Interviewer: What is the target?

Designer: A YlxR domain-containing protein from Spiroplasma, possibly just one domain of it.

Interviewer: And the site?

Designer: A patch of helix, strand and loop that mixes hydrophobic and polar side chains. The structures and binding changes here are all a computer model's predictions, not measurements.

Interviewer: The target sequence is: MIKKKEVLRKDIATGKMFPRNFLTRIVKNKKGEISVDLSYKAHGKGVYILLNEVSIKKLIQKSLLDRAYRTSINKNVYQKIEEELLALLKNE

The starting binder, a nanobody numbered sequentially along its chain, is: QVQLQESGGGLVQAGSSLRLACAATGSFFGIPKTGWYRQAPGKQRGMVAIIYRLRRIKYADSVKGRFTISRDNAKNTVYLQMNSLKPEDTATYYCHAVALLDVGGEIDLRPYWGQGTQVTVSS

The two are predicted to dock like this:
Amino acid sequence: MIKKKEVLRKDIATGKMFPRNFLTRIVKNKKGEISVDLSYKAHGKGVYILLNEVSIKKLIQKSLLDRAYRTSINKNVYQKIEEELLALLKNE
Amino acid sequence: QVQLQESGGGLVQAGSSLRLACAATGSFFGIPKTGWYRQAPGKQRGMVAIIYRLRRIKYADSVKGRFTISRDNAKNTVYLQMNSLKPEDTATYYCHAVALLDVGGEIDLRPYWGQGTQVTVSS
Repeated sequence: MIKKKEVLRKDIATGKMFPRNFLTRIVKNKKGEISVDLSYKAHGKGVYILLNEVSIKKLIQKSLLDRAYRTSINKNVYQKIEEELLALLKNE
Repeated sequence: QVQLQESGGGLVQAGSSLRLACAATGSFFGIPKTGWYRQAPGKQRGMVAIIYRLRRIKYADSVKGRFTISRDNAKNTVYLQMNSLKPEDTATYYCHAVALLDVGGEIDLRPYWGQGTQVTVSS
């Protein structure tokens, strides 16, 4: 039986490549709106992060969305994303 | 380090139900993937059900509609509810998890296996 090829994506917190199934997608749509994308199918530019408290803290402290999207991202967006990611940790 | 302890196996009649549990203990940030695999004597170990973080779930075709995988995050436990059991479900059932932990000062993923629990379904 042929093994299914795994799709790898970079985790923006560590810079390492992991199978996409282990990562949480954050998407920026063409209107510039940024959100957590649980479907992996939302239209827009996706970036990926391993979901844990350490990586979430680093995302905020090191402004990793600014780096990933190559633009300045408003603090209110970071607060929204942080809240969404922390909520996912609670509901796991 | 992570330890997986399986429970809930046994000998049952065809048509019966069993619930397997896989409890994770140890030091980890999270467990983004847990699955159940089974192996009958003389067969290769095969996937039964996988639950990823955020409730994304996969099943083997042979168990769809009969088996349900679920997670209780408060107990760090993943369950496999097995309904309408058949003799062909007879196997050793293994829990497999990919844990997120600190490896040498860096966050990484590591796989772990349980020791297995026997499920025997008689006709």

What happens when the binder gets R53E and L109Y?

Designer: That mutant ranks worse. In CDR2, R53 forms a salt bridge with target E92 and hydrogen-bonds to the target's L51 backbone. Glutamate loses both and puts like charges together, a plausible cost. In CDR3, Y109 keeps leucine's contacts with target F18 and F22 and adds P19, but its effect isn't isolated.

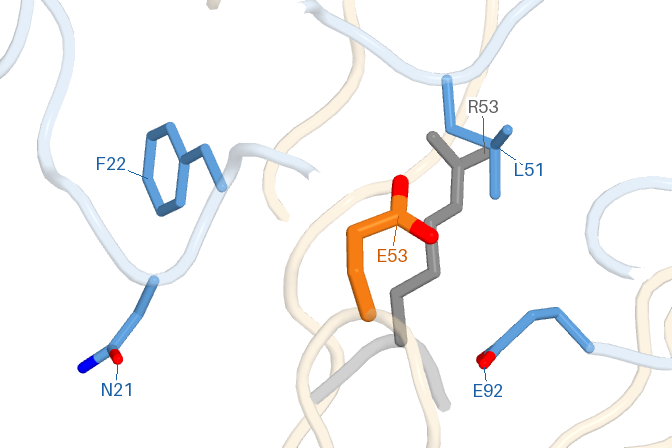
R53E near target N21, F22, L51 and E92, with the old side chain gray, the new one orange and target residues blue. Here and below, any dashes link polar atoms that lie close in one sampled model; some don't hold up in repeat predictions, and the text doesn't count them.

Interviewer: V98T, in CDR3?

Designer: It scores about level with the template, our best design so far, which stays unchanged. Both side chains touch target F22, so a hydroxyl seems tolerated there.

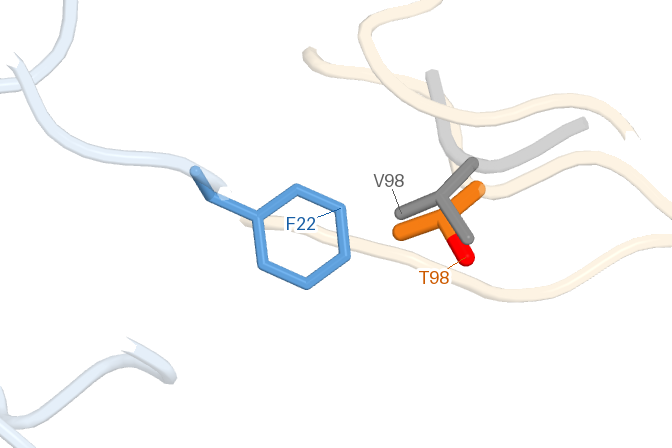
V98T beside target F22.

Interviewer: Y52D with L100I?

Designer: Strongly disfavored by the calculation. In the template, CDR2's Y52 rests against target N21, and CDR3's L100 against target L50 and N52. The mutant has no reliable placement, so I can't separate losing the ring from rebranching the leucine.

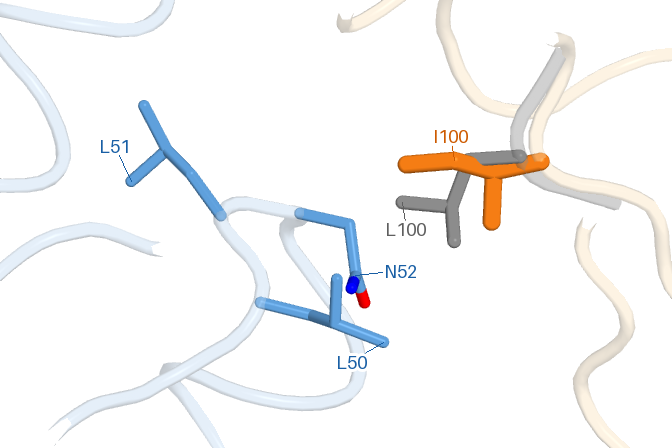
L100I, laid onto the template's pose, near target L50, L51 and N52.

Interviewer: R55N and E106L?

Designer: They rank far worse, leaving the binding mode uncertain. CDR2's R55 only grazes target N91, and CDR3's E106 only grazes target K16. Both swaps remove a charge, but such light contacts don't explain the drop.

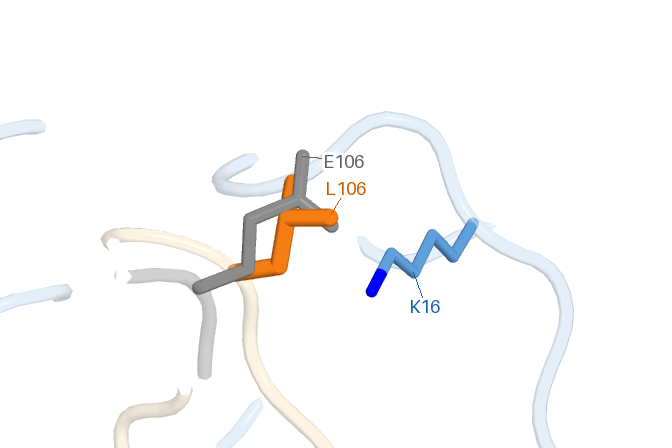
E106L, laid onto the template's pose, near target K16.

Interviewer: D108R, in CDR3?

Designer: It scores below the template. D108 forms a salt bridge with K16 on a target strand. Arginine sets a positive charge beside that lysine, probably turning attraction into repulsion.

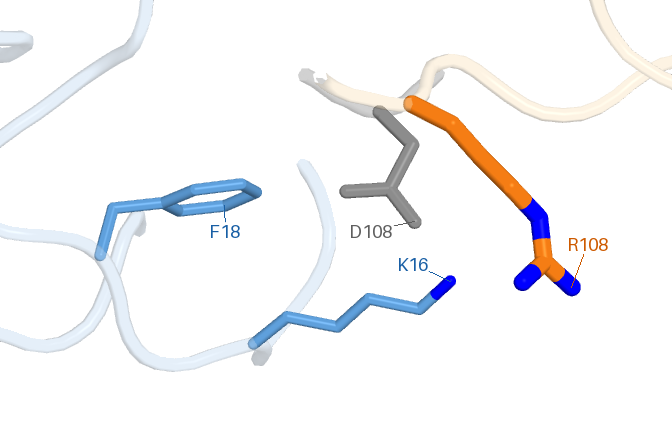
D108R near target K16 and F18.

Interviewer: Y52W with L109E?

Designer: Computed to be highly unfavorable, with no dependable pose. Tryptophan adds bulk by target N21, while glutamate brings charge to where leucine meets target F18 and F22. Either could be responsible.

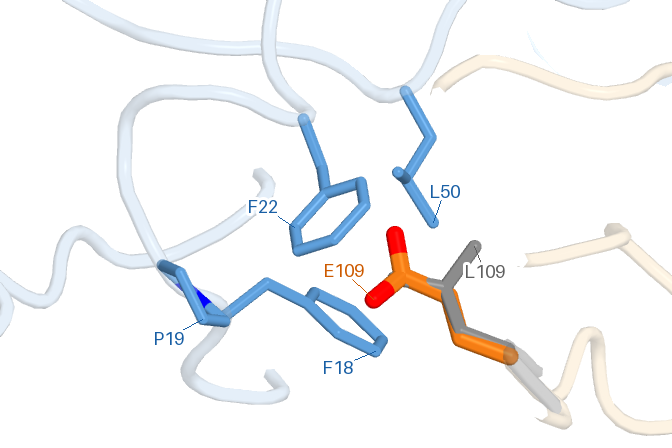
L109E, laid onto the template's pose, near target F18, P19, F22 and L50.

Interviewer: P32G and L54F?

Designer: The pair scores far below the template. CDR1's P32 touches target F22, and CDR2's L54 touches L88 on a target helix. Glycine may loosen its loop, or phenylalanine may fit poorly, but the pose is too uncertain to tell.

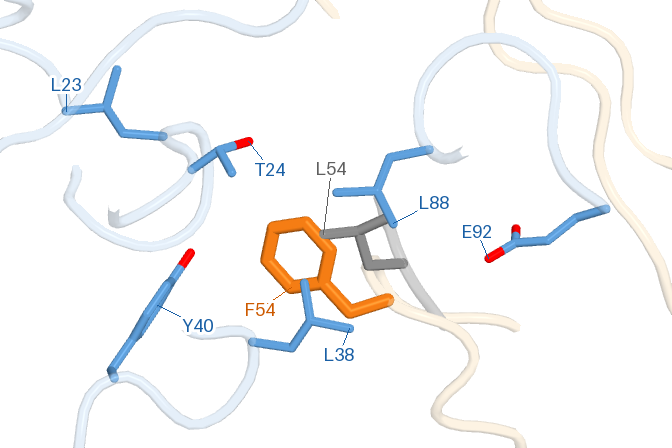
L54F near target L23, T24, L38, Y40, L88 and E92.

Interviewer: D108E?

Designer: It ranks worse. The salt bridge to target K16 survives, and binder R56 even gains a hydrogen bond to target Y40. The longer side chain may sit less comfortably, though the contacts don't show why.

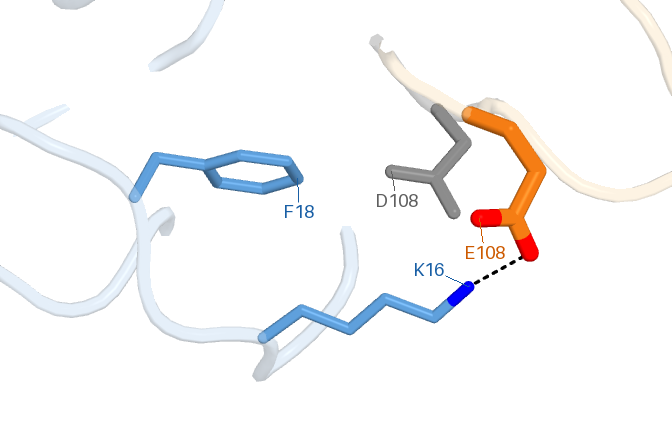
D108E near target K16 and F18.

Interviewer: L54M with D108F?

Designer: The calculation heavily disfavors them and can't settle on a placement. Methionine is a more flexible partner for target L88, and phenylalanine can't form a salt bridge with target K16. Their effects aren't separable.

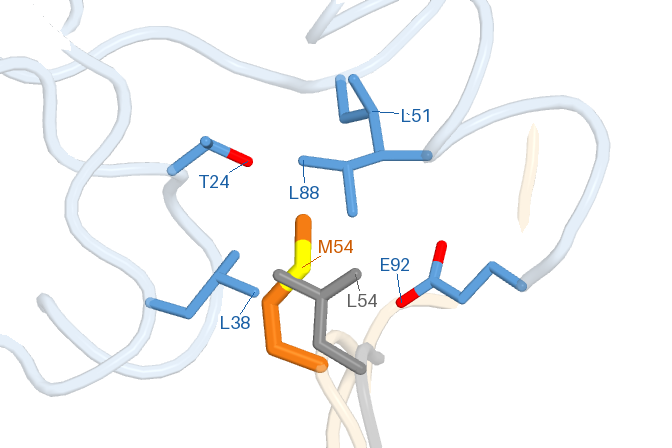
L54M near target T24, L38, L51, L88 and E92.

Interviewer: R55G?

Designer: That scores below the template. The faint contact with target N91 goes, but so do R53's bonds to target L51 and E92, and R56's to the target's N21 backbone. I infer that glycine unsettles CDR2.

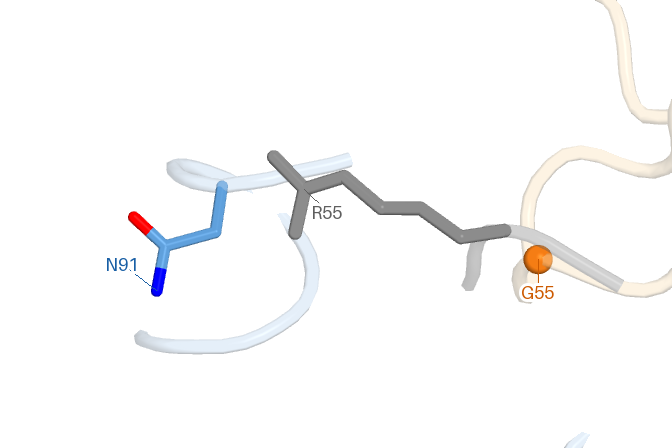
R55G near target N91.

Interviewer: R53I, V98T and P111D together?

Designer: This mutant ranks better and becomes the template. I53 trades arginine's polar bonds for hydrophobic contact with target F22 and L23. T98 still touches F22, and position 111, in CDR3, makes no lasting contact before or after. Binder Y52 now reaches F22 too, and R55 and R56 hydrogen-bond to target N91 and Y40 respectively, though D108 loses its salt bridge. Better hydrophobic packing is a plausible reason, but no swap earns sole credit.

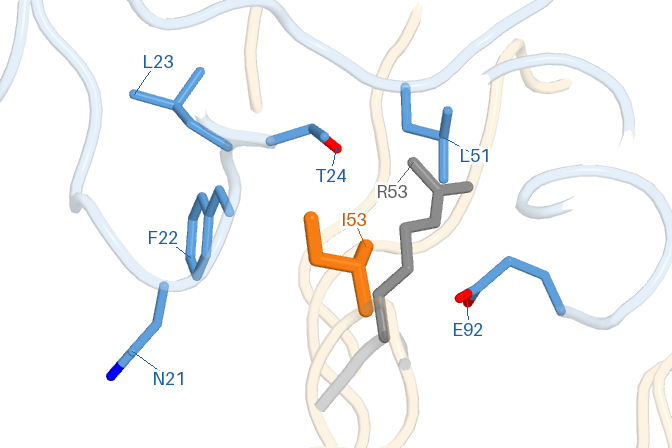
R53I near target N21, F22, L23, T24, L51 and E92.

Interviewer: Y52L on that template?

Designer: It's disfavored by the calculation. Tyrosine spans target N21 and F22, whereas leucine reaches only N21. The lost contact with F22 probably matters.

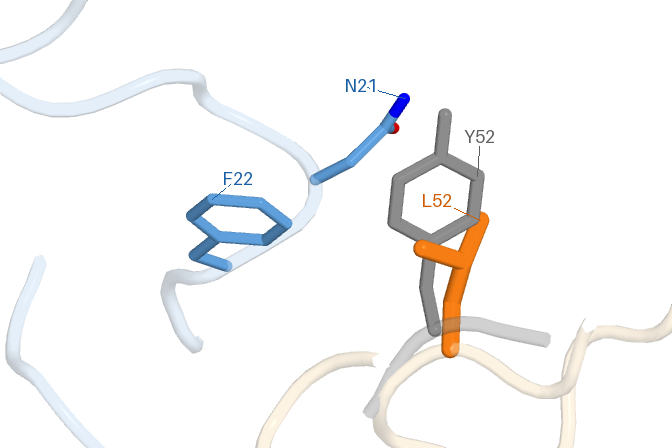
Y52L beside target N21 and F22.

Interviewer: R56I with L100V?

Designer: They score below the template. In CDR2, I56 touches target N21 and Y40 but can't make arginine's hydrogen bond to Y40. The smaller V100 still meets target L50. The missing bond is a suspect, though both swaps could contribute.

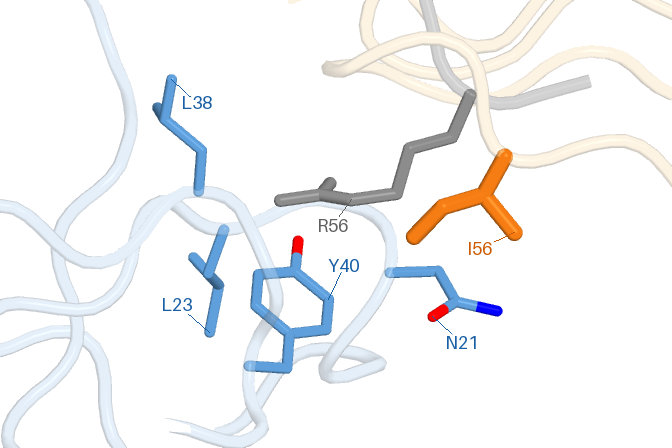
R56I near target N21, L23, L38 and Y40.

Interviewer: L54H and I107L?

Designer: The calculation favors them, so both carry forward. H54 keeps leucine's contact with target L88 and its backbone bond to target E92. It also reaches target L38 and hydrogen-bonds to T24 and E92, so a polar ring seems suited to this mixed surface. In CDR3, L107 stays against target V54 but loses a backbone bond to target K16, while D108's salt bridge returns. The gain belongs to the pair.

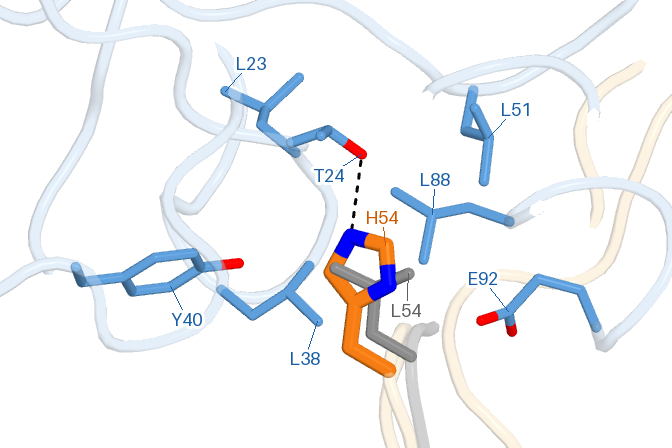
L54H near target L23, T24, L38, Y40, L51, L88 and E92.

Interviewer: L100K with L109I?

Designer: They rank far worse, with no trustworthy pose. Lysine brings charge to the contact with target L50 and N52, and isoleucine alters the shape facing target F18 and F22. Either might spoil the fit.

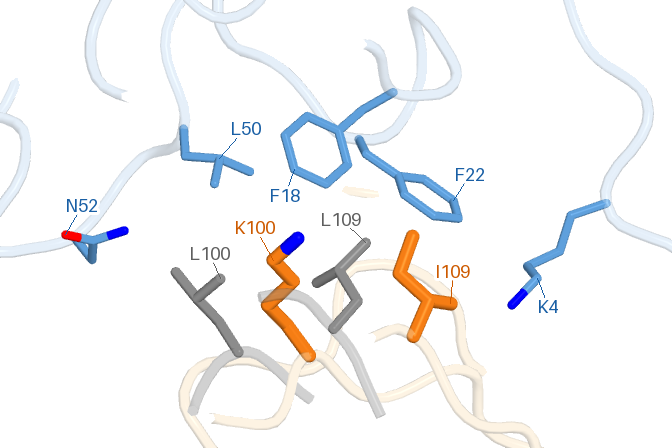
L109I and L100K near target K4, F18, F22, L50 and N52.

Interviewer: K33P and Y52F?

Designer: Computed to be very unfavorable. In CDR1, P33 touches target F22 as lysine does, but neighboring P32 loses that contact. F52, lacking the hydroxyl, keeps target N21 and also loses F22. Proline may reshape CDR1, but the swaps aren't tested apart.

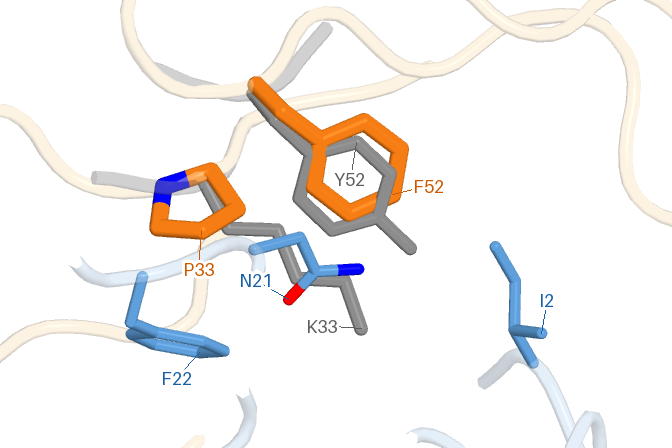
Y52F and K33P near target I2, N21 and F22.

Interviewer: Y52S?

Designer: It scores far below the template. Serine holds neither target N21 nor F22. Binder I53 also loses F22, and H54 loses target L88 and its backbone bond to E92. The tyrosine ring apparently helps seat the whole loop.

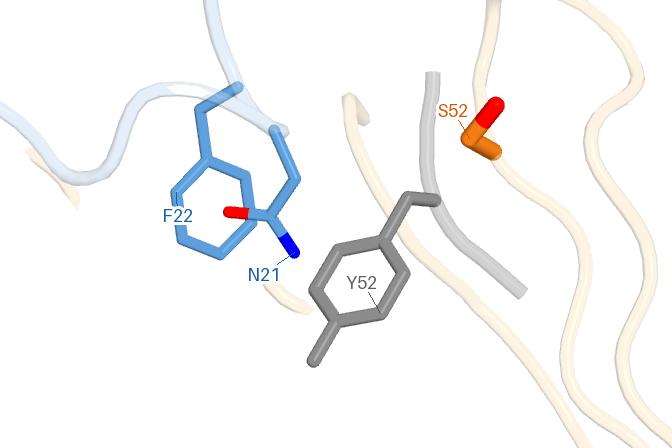
Y52S near target N21 and F22.

Interviewer: T98S?

Designer: That ranks better and is kept. Serine touches target F22 just as threonine does. Dropping a methyl group may ease crowding, but the contacts don't explain the gain.

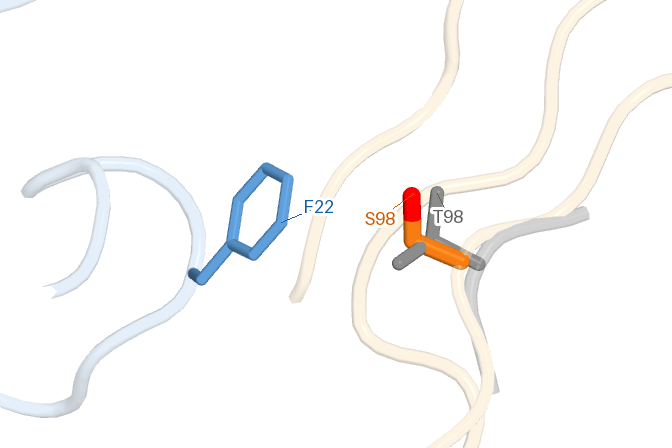
T98S beside target F22.

Interviewer: Which design comes out best overall?

Designer: That last mutant, which ranks far better than the start and has a confidently predicted interface. It carries R53I, L54H, V98S, I107L and P111D.

Its sequence is: QVQLQESGGGLVQAGSSLRLACAATGSFFGIPKTGWYRQAPGKQRGMVAIIYIHRRIKYADSVKGRFTISRDNAKNTVYLQMNSLKPEDTATYYCHASALLDVGGELDLRDYWGQGTQVTVSS

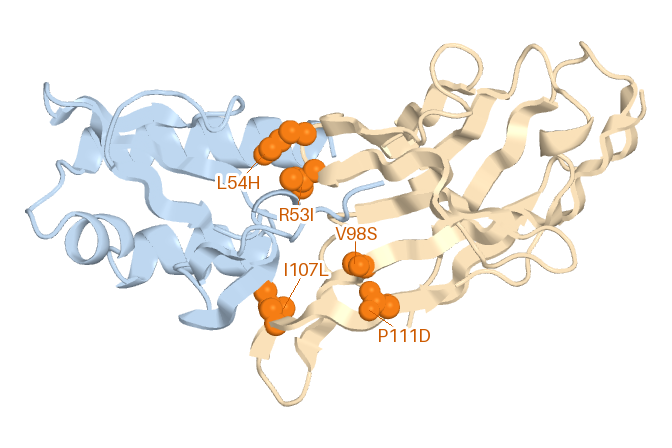
The final complex, with the target pale blue, the binder pale orange and side chains that differ from the start as orange spheres.

Interviewer: So what does this target want from a binder?

Designer: The predictions favor surrounding target F22 with binder P32, K33, Y52, I53, S98 and L109. The clearest preferences there are tyrosine at 52 and a small serine at 98. The best design also has hydrophobic side chains at 53 and 109, L100 against target L50, and F29 and L107 against target V54.

Around that core, they favor polar partners: binder H54 for target T24, R55 for the N91 backbone, R56 for Y40, and aspartate at 108 for K16. Binder E106 also pairs with K16, and framework R71 with target E92.

They disfavor shrinking Y52, glycine at 55, and arginine or even glutamate at 108. Negative charge facing target E92, or any charge at binder 100 or 109, also looks risky, though that evidence comes only from paired swaps.